The target is holo-[acyl-carrier-protein] synthase from an Acholeplasmataceae bacterium: MKNIGIDIVKLERFRDFLENKKKCARILSEKEIAVFENISSPTRRLEYLAGRFAAKEAIIKAVSCLGIGFSYADLSILNDEKGAPFLECEKLSDHDIIISISHTGSDAVAVAVLKCKSQVFLVSER

The starting design is a 63-residue minibinder: GLEERLIRLMRALRLEEEDRRLFTAAFRYLAERVGPEAAYRVMSQFVRNYGEVVNRDRARAAQ

Folding the sequences together gives this model.
């Protein structure tokens, strides 16, 4: 039924991660750690960690029908030239995953969708 | 309301009815948990991103 995943996490859940590289590495891929290390603001570092966690949880939920196992490090969520988040993941390279991430003062929120390949095929035949 | 605004956005992006229903349900779920303004921020960005993918696929099919 659902190729959509949603996740909401409290930012404060990740406050002690800011001082612990091992904990950060359990959430962030190597490419994301490179970005994270260049963020100086503690608030923005917290938002980054929580946002990436929420997005990865949303993605895992959205693709659960595929039966593929993931570590969080398998998933790299990067930003394009417009600042929009996109997923880089070899295990999912044949699939369209659309994501969005936002924050309140206390929460990170993410939505992810697995766009069906059959929909793309049907549009191409029209 | 913000739900109506989201629906108008999805129609302007020419999303199919099935997608509009799903994303409206996602908005309602989020609005109950983080409030309608935060729900609108994440869902409006989401449907714009989704619309770009759909429009790209339509453009390829038109070739």
């Amino acid at each position: 039924m659902k190729n959509i995943g949603i996740d909401i996490v409290k930012l404060e859940r990740f406050r002690d991660f800011l001082e612990n590289k091992k904990k950060c590495a359990r959430i962030l891929s190597e490419k994301e750690i490179a970005v994270f290390e260049n963020i100086s603001s503690p608030t923005r570092r917290l938002e980054y960690l929580a946002g990436r966690f929420a997005a990865k949880e949303a993605i895992i939920k959205a693709v659960s029908c595929l039966g593929i196992g993931f570590s969080y490090a398998d998933l790299s969520i990067l930003n394009d030239e417009k600042g929009a988040p996109f997923l880089e993941c070899e295990k999912l390279s044949d699939h369209d995953i659309i994501i969005s991430i936002s924050h309140t003062g206390s929460d990170a929120v993410a939505v992810a969708v697995l766009k069906c390949k059959s929909q793309v095929f049907l549009v191409s035949e029209r | 309301g913000l739900e109506e605004r989201l629906i108008r956005l999805m129609r302007a992006l020419r999303l199919e009815e099935e997608d509009r229903r799903l994303f409206t349900a996602a908005f309602r779920y989020l609005a109950e948990r983080v409030g309608p303004e935060a729900a609108y921020r994440v869902m409006s960005q989401f449907v714009r991103n989704y619309g770009e993918v759909v429009n790209r696929d339509r453009a390829r099919a038109a070739q």

The site is mostly β-strand. The target offers hydrophobic side chains at I4, I6, I8, I98, V109, V111 and V113, a more polar stretch from S100 to T104, and charges at D96 and K115. The binder lays its second and third helices across this surface. Every structure and binding change we discuss is computed by structure prediction, and none is measured. We compare each mutant with the incumbent, the best design so far.

## Position 52

We begin with E52W, on the binder's third helix, where the glutamate only grazes the target's K82. Under this replacement, predicted affinity hardly moves. The tryptophan finds no lasting contact, so its large surface apparently goes unused.

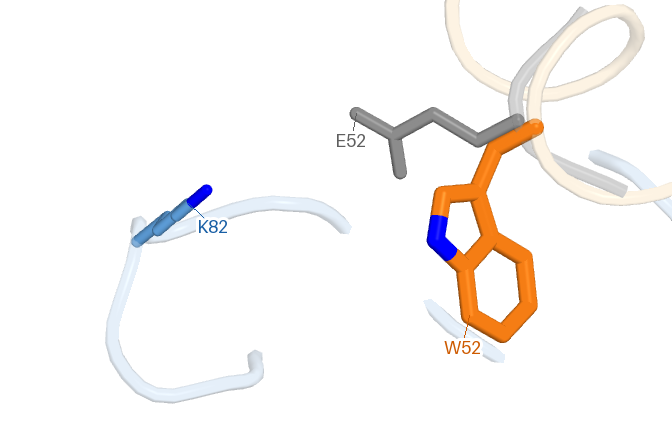
E52W near the target's K82, with the old side chain gray, the new one orange and target residues blue. Each close-up shows one of several predicted models, with close polar atoms joined by dashes; a bond that most other predictions lack is treated as absent in the text.

## Positions 19, 41, 49 and 61

Next come D19H, R41T, N49S and A61S together. The binder's R41 and N49 hydrogen-bond to the target backbone at H103 and I99, respectively; D19 and A61 have no steady partner. Under this mutant, interaction is predicted to be strongly disfavoured. No reliable pose emerges. Threonine may be too short to stand in for R41, but we cannot separate the four effects.

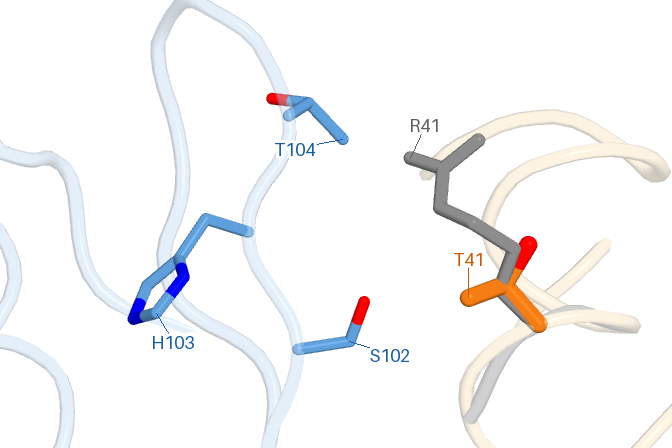
R41T, laid onto the earlier design's pose, beside the target's S102, H103 and T104.

## Positions 26, 30, 41 and 58

This mutant combines A26E, L30R, R41H and R58Q. On the second helix, A26 brushes the target's I4 and I6, while L30 rests against I6, I8 and V109. R41 bonds to the H103 backbone, and R58 has no regular contact. Once these are introduced, the modelled interaction weakens sharply. The binder's placement becomes uncertain. Charges pressed against a hydrophobic patch are a plausible cause, as is losing R41.

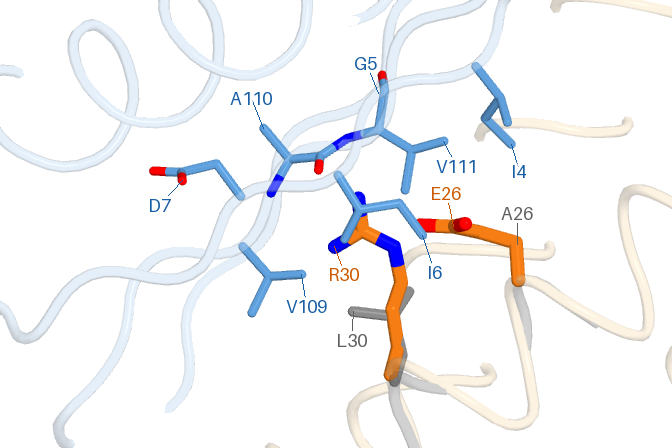
L30R and A26E, laid onto the earlier design's pose, near the target's I4, I6 and V109.

## Positions 30, 42, 54 and 57

Now take L30W, V42M, V54E and D57W. L30 covers the hydrophobic patch. The binder's V42 nestles against the target's S100 to S102, V109 and V111, and its backbone hydrogen-bonds to S100. V54 skims K115, with which D57 forms a salt bridge. Under these replacements, predicted affinity falls steeply.

W30 still covers the patch, E54 takes over the salt bridge and W57 meets K117. But M42 retains only V109, and the binder's R33 and V34 lose I8 and V109, respectively. The larger side chains may spoil a close fit.

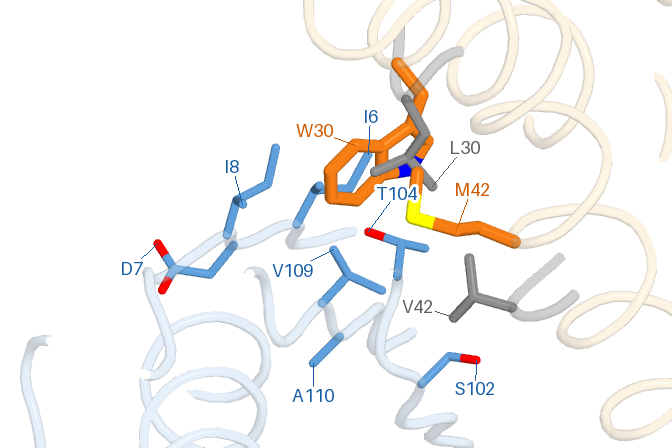
V42M and L30W among the target's I6, I8, S102 and V109.

## Position 49

N49A removes the third-helix amide that hydrogen-bonds to the target's I99 backbone. Under this mutant, interaction is predicted to be favoured, and it becomes the incumbent. Alanine only brushes I98, so new contacts don't explain the gain. Perhaps its preference for helices, or the removal of a polar group that is costly to bury, outweighs the bond.

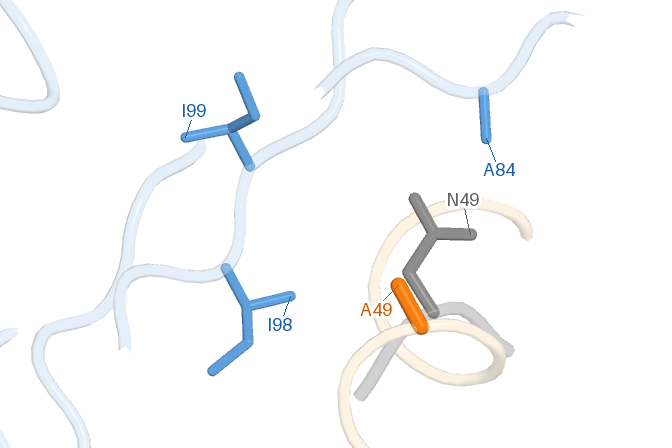
N49A beside the target's A84, I98 and I99.

## Position 57

With A49 in place, we try D57M. The aspartate pairs with the target's K115 and touches F121, but also lies near the like-charged D96. Once methionine is introduced, the computed interaction weakens. It makes only glancing contacts, and the binder's V53 loses K115, although Y50 gains it. The salt bridge seems worth more than relief from the repulsion.

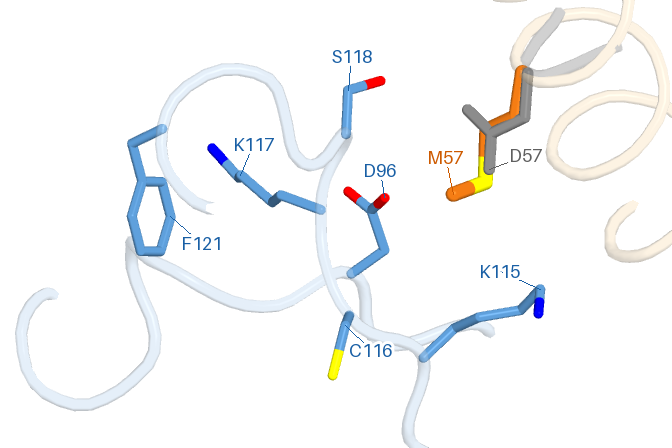
D57M near the target's D96, K115 and F121.

## Position 30

L30G strips away the side chain lying on the target's I6, I8 and V109. Under L30G, predicted affinity drops a long way. Glycine scarcely reaches the patch, and the binder's V34 and Q45 lose contacts too. We have probably both left a cavity and loosened the helix.

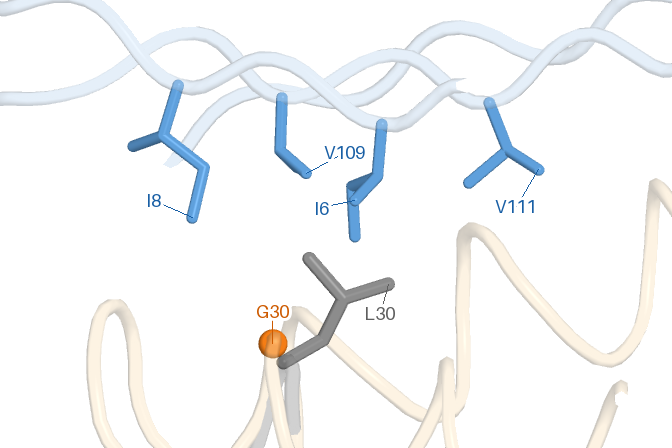
L30G facing the target's I6, I8, V109 and V111.

## Positions 23, 45, 46 and 50

Here we make F23I, Q45W, F46V and Y50M. The binder's F23 touches the target's I4, and Q45 lies on S100 while bonding to the I101 backbone. F46 spans I98, S100 and V111 to A112 and V113; Y50 covers I98 and V113. Under this mutant, interaction is expected to be essentially unaffected.

I23 loses contact, V46 keeps only V111 and M50 only I98. Meanwhile W45 reaches A84, P85 and S100 and bonds to the I99 backbone. Gains and losses may cancel, and the incumbent stays.

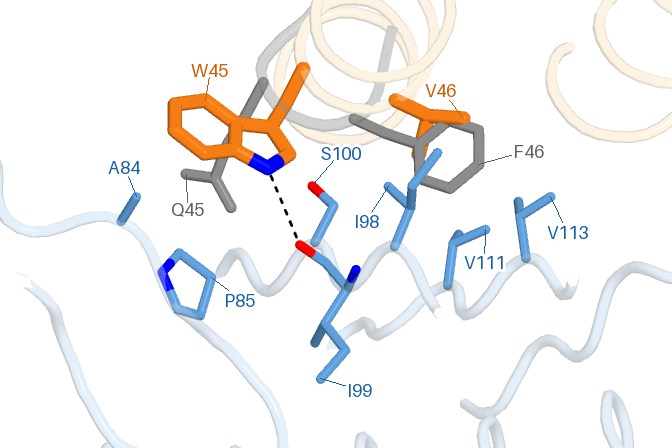
F46V and Q45W with the target's A84, P85, I99, S100 and V111.

## Position 30 again

L30P puts proline in place of the leucine on the target's I6, I8 and V109. Once it is introduced, the predicted interaction weakens greatly. Proline makes only faint contact with I8 and V109. It also lacks the backbone hydrogen that a helix needs, so both shape and packing likely suffer.

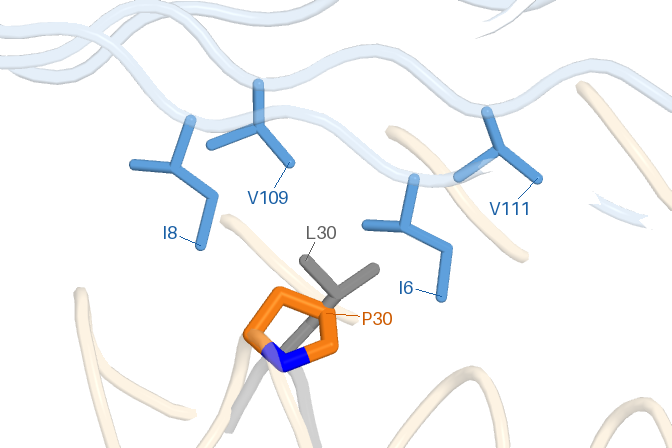
L30P opposite the target's I6, I8 and V109.

## Position 50

Y50R replaces the third-helix ring resting on the target's I98 and V113. Under Y50R, computed affinity plunges. There is no dependable pose to inspect. Methionine was tolerated here alongside other replacements, so the likely trouble is a positive charge on hydrophobic surface, close to the target's K115.

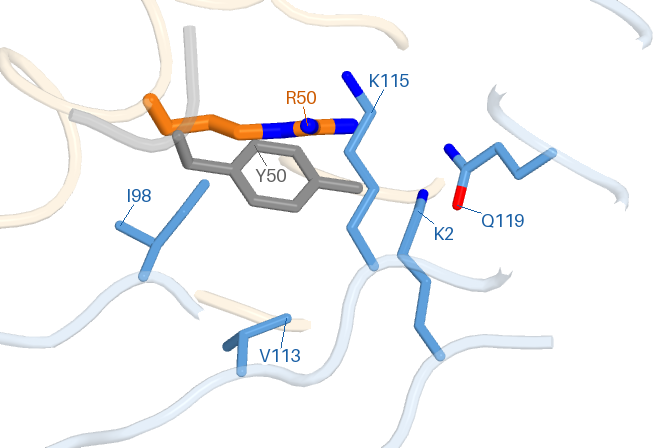
Y50R near the target's I98, V113 and K115.

## Position 22

L22I changes the branching of a second-helix residue that leans on the target's I4. Under this mutant, interaction is predicted to be much the same. Isoleucine keeps that contact, which suggests that exact shape matters little here.

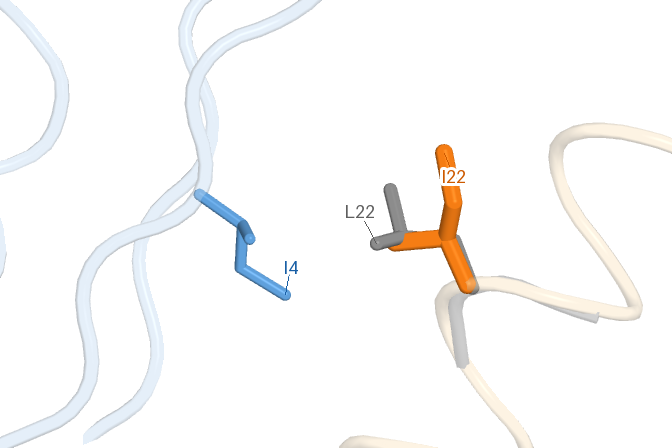
L22I against the target's I4.

## Position 60

R60K sits near the binder's C-terminus, where arginine just grazes the target's F121. Once lysine is introduced, the modelled interaction persists almost unaltered. Lysine keeps the charge and has no steady partner, as we might expect at a peripheral position.

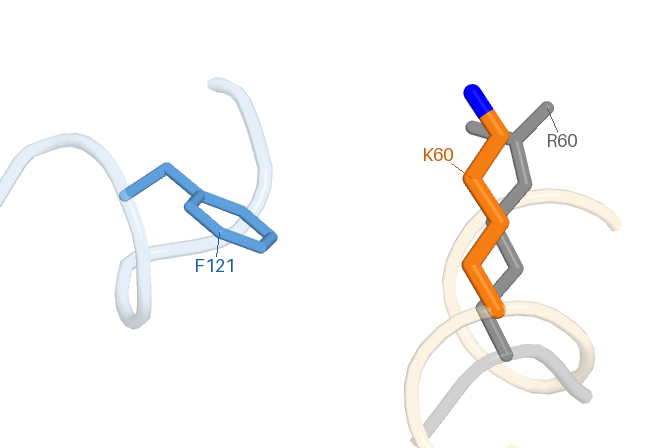
R60K near the target's F121.

## Positions 30, 42, 54 and 61

Consider L30V, V42R, V54M and A61V. The binder's L30 and V42 both sit on the strands and share the target's V109; V54 touches K115, and A61 is free. Under these replacements, predicted affinity moves far downward. No convincing pose remains. A long, charged arginine in the snug space at 42 is a natural suspect, though the shorter valine at 30 could contribute.

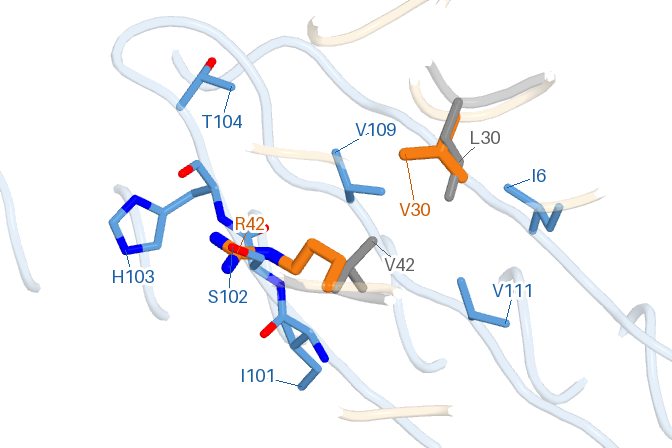
V42R and L30V, laid onto the earlier design's pose, among the target's I6, S102, V109 and V111.

## Positions 23, 41, 45 and 46

The next mutant carries F23L, R41K, Q45F and F46Y. F23 meets the target's I4, R41 now bonds to S102 as well as the H103 backbone, Q45 bonds to the I101 backbone, and F46 lies across I98, V111 and V113. Under this combination, interaction is predicted to be heavily disfavoured. The pose cannot be trusted, so we can only speculate: lysine may not reproduce arginine's bonds, or tyrosine may bury its hydroxyl.

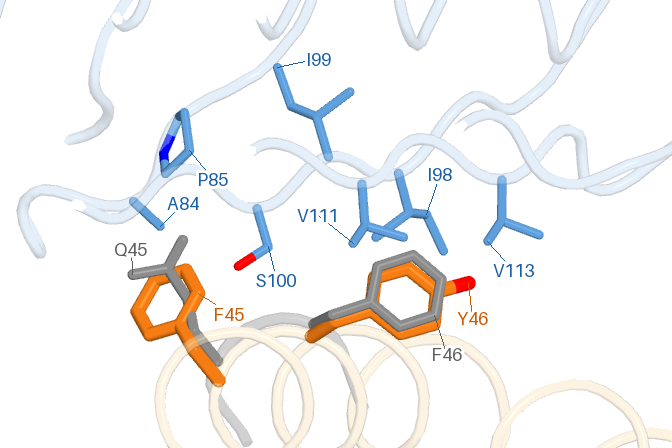
F46Y and Q45F near the target's I98, S100, V111 and V113.

## Position 34

V34F enlarges a second-helix residue touching the target's I8, D107 and V109. Once it is introduced, the computed interaction weakens severely. Phenylalanine keeps those partners, but the binder's L30 loses I6, I8 and V109. The ring seems to prop its neighbour off the patch, and new contacts elsewhere do not compensate.

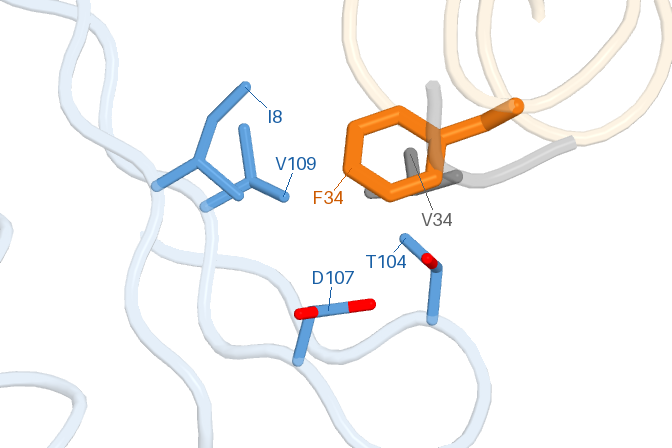
V34F beside the target's I8, D107 and V109.

## Position 38

A38L enlarges a third-helix residue that only just reaches the target's T104. Under A38L, predicted affinity moves upward, giving us a new incumbent. Leucine settles against S102, H103, T104 and V109, while the binder's Q45 shifts its hydrogen bond to S102. Here the extra bulk apparently fills vacant space.

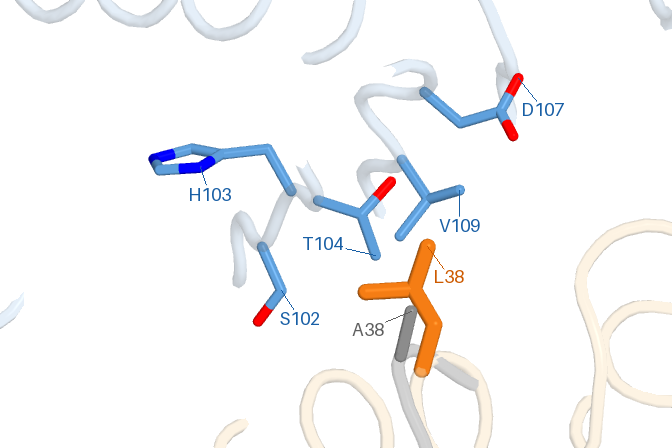
A38L with the target's S102, H103, T104 and V109.

## Position 22 again

On the design carrying L38 and A49, L22T puts a small polar residue where leucine meets the target's I4. Under this mutant, interaction is expected to be about unchanged, and we keep leucine. Threonine only skims M1 and I4, so the old contact probably contributes little.

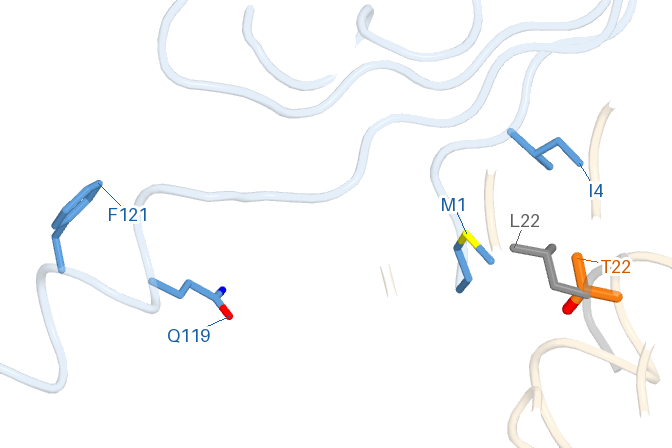
L22T near the target's M1 and I4.

## Positions 22, 30, 45 and 46

We now combine L22T with L30I, Q45N and F46L. L22 touches the target's I4, L30 covers I6, I8 and V109, Q45 bonds to S102, and F46 spans the strands from I98 to V113. Once these are introduced, the predicted interaction strengthens, and all four carry forward.

I30 holds I6 and V109, L46 keeps most of the ring's partners and adds I99, and N45 makes little contact. The binder's D19, T22 and F23 engage the target's M1, while V34 leaves I8 and V109. The helices may be seating differently. L22T alone made little difference, and no single replacement can take the credit.

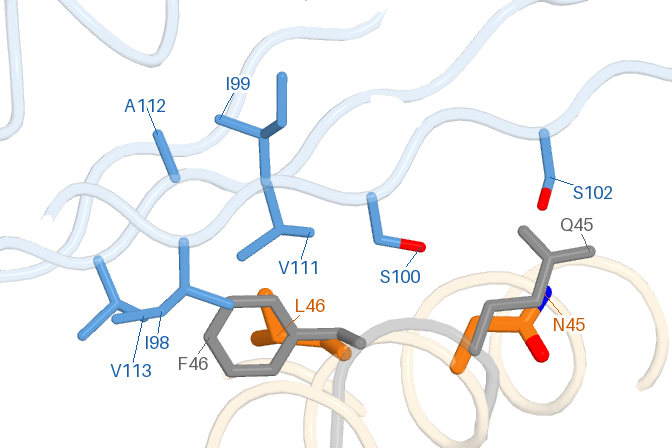
F46L and Q45N among the target's I98, I99, S100, S102, V111 and V113.

## What the target asks for

The best design carries L22T, L30I, A38L, Q45N, F46L and N49A: GLEERLIRLMRALRLEEEDRRTFTAAFRYIAERVGPELAYRVMSNLVRAYGEVVNRDRARAAQ

Its interface is confidently modelled, and its predicted binding is far better than that of the starting design.

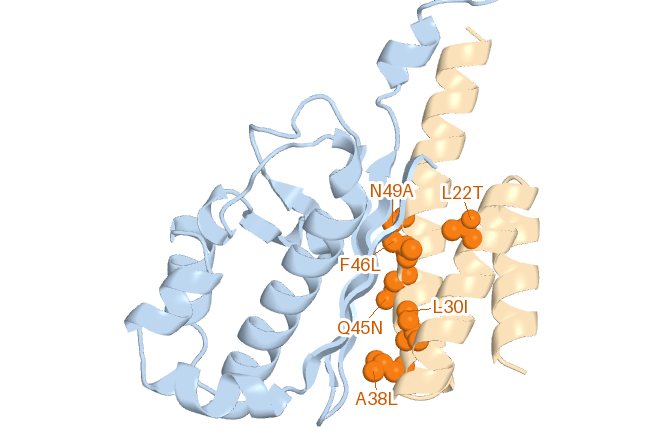
The final complex, with the target pale blue, the binder pale orange and side chains that differ from the start as orange spheres.

The predictions favour a close hydrophobic fit across the target's strands. On the binder, that means leucine or isoleucine at 30 over I6 and V109, leucine at 38 beside S102 to T104, leucine or phenylalanine at 46, and an uncharged, largely hydrophobic residue at 50 over I98. They prefer alanine to asparagine at 49, and aspartate to methionine at 57, opposite K115. V42 and R41 look worth keeping, although they were only replaced in groups.

Positions 22, 52 and 60 appear forgiving. The predictions argue against glycine or proline at 30, a bulky ring at 34, and charges on the hydrophobic surface, most clearly at 50. They reward added size where there is room for it, as at 38.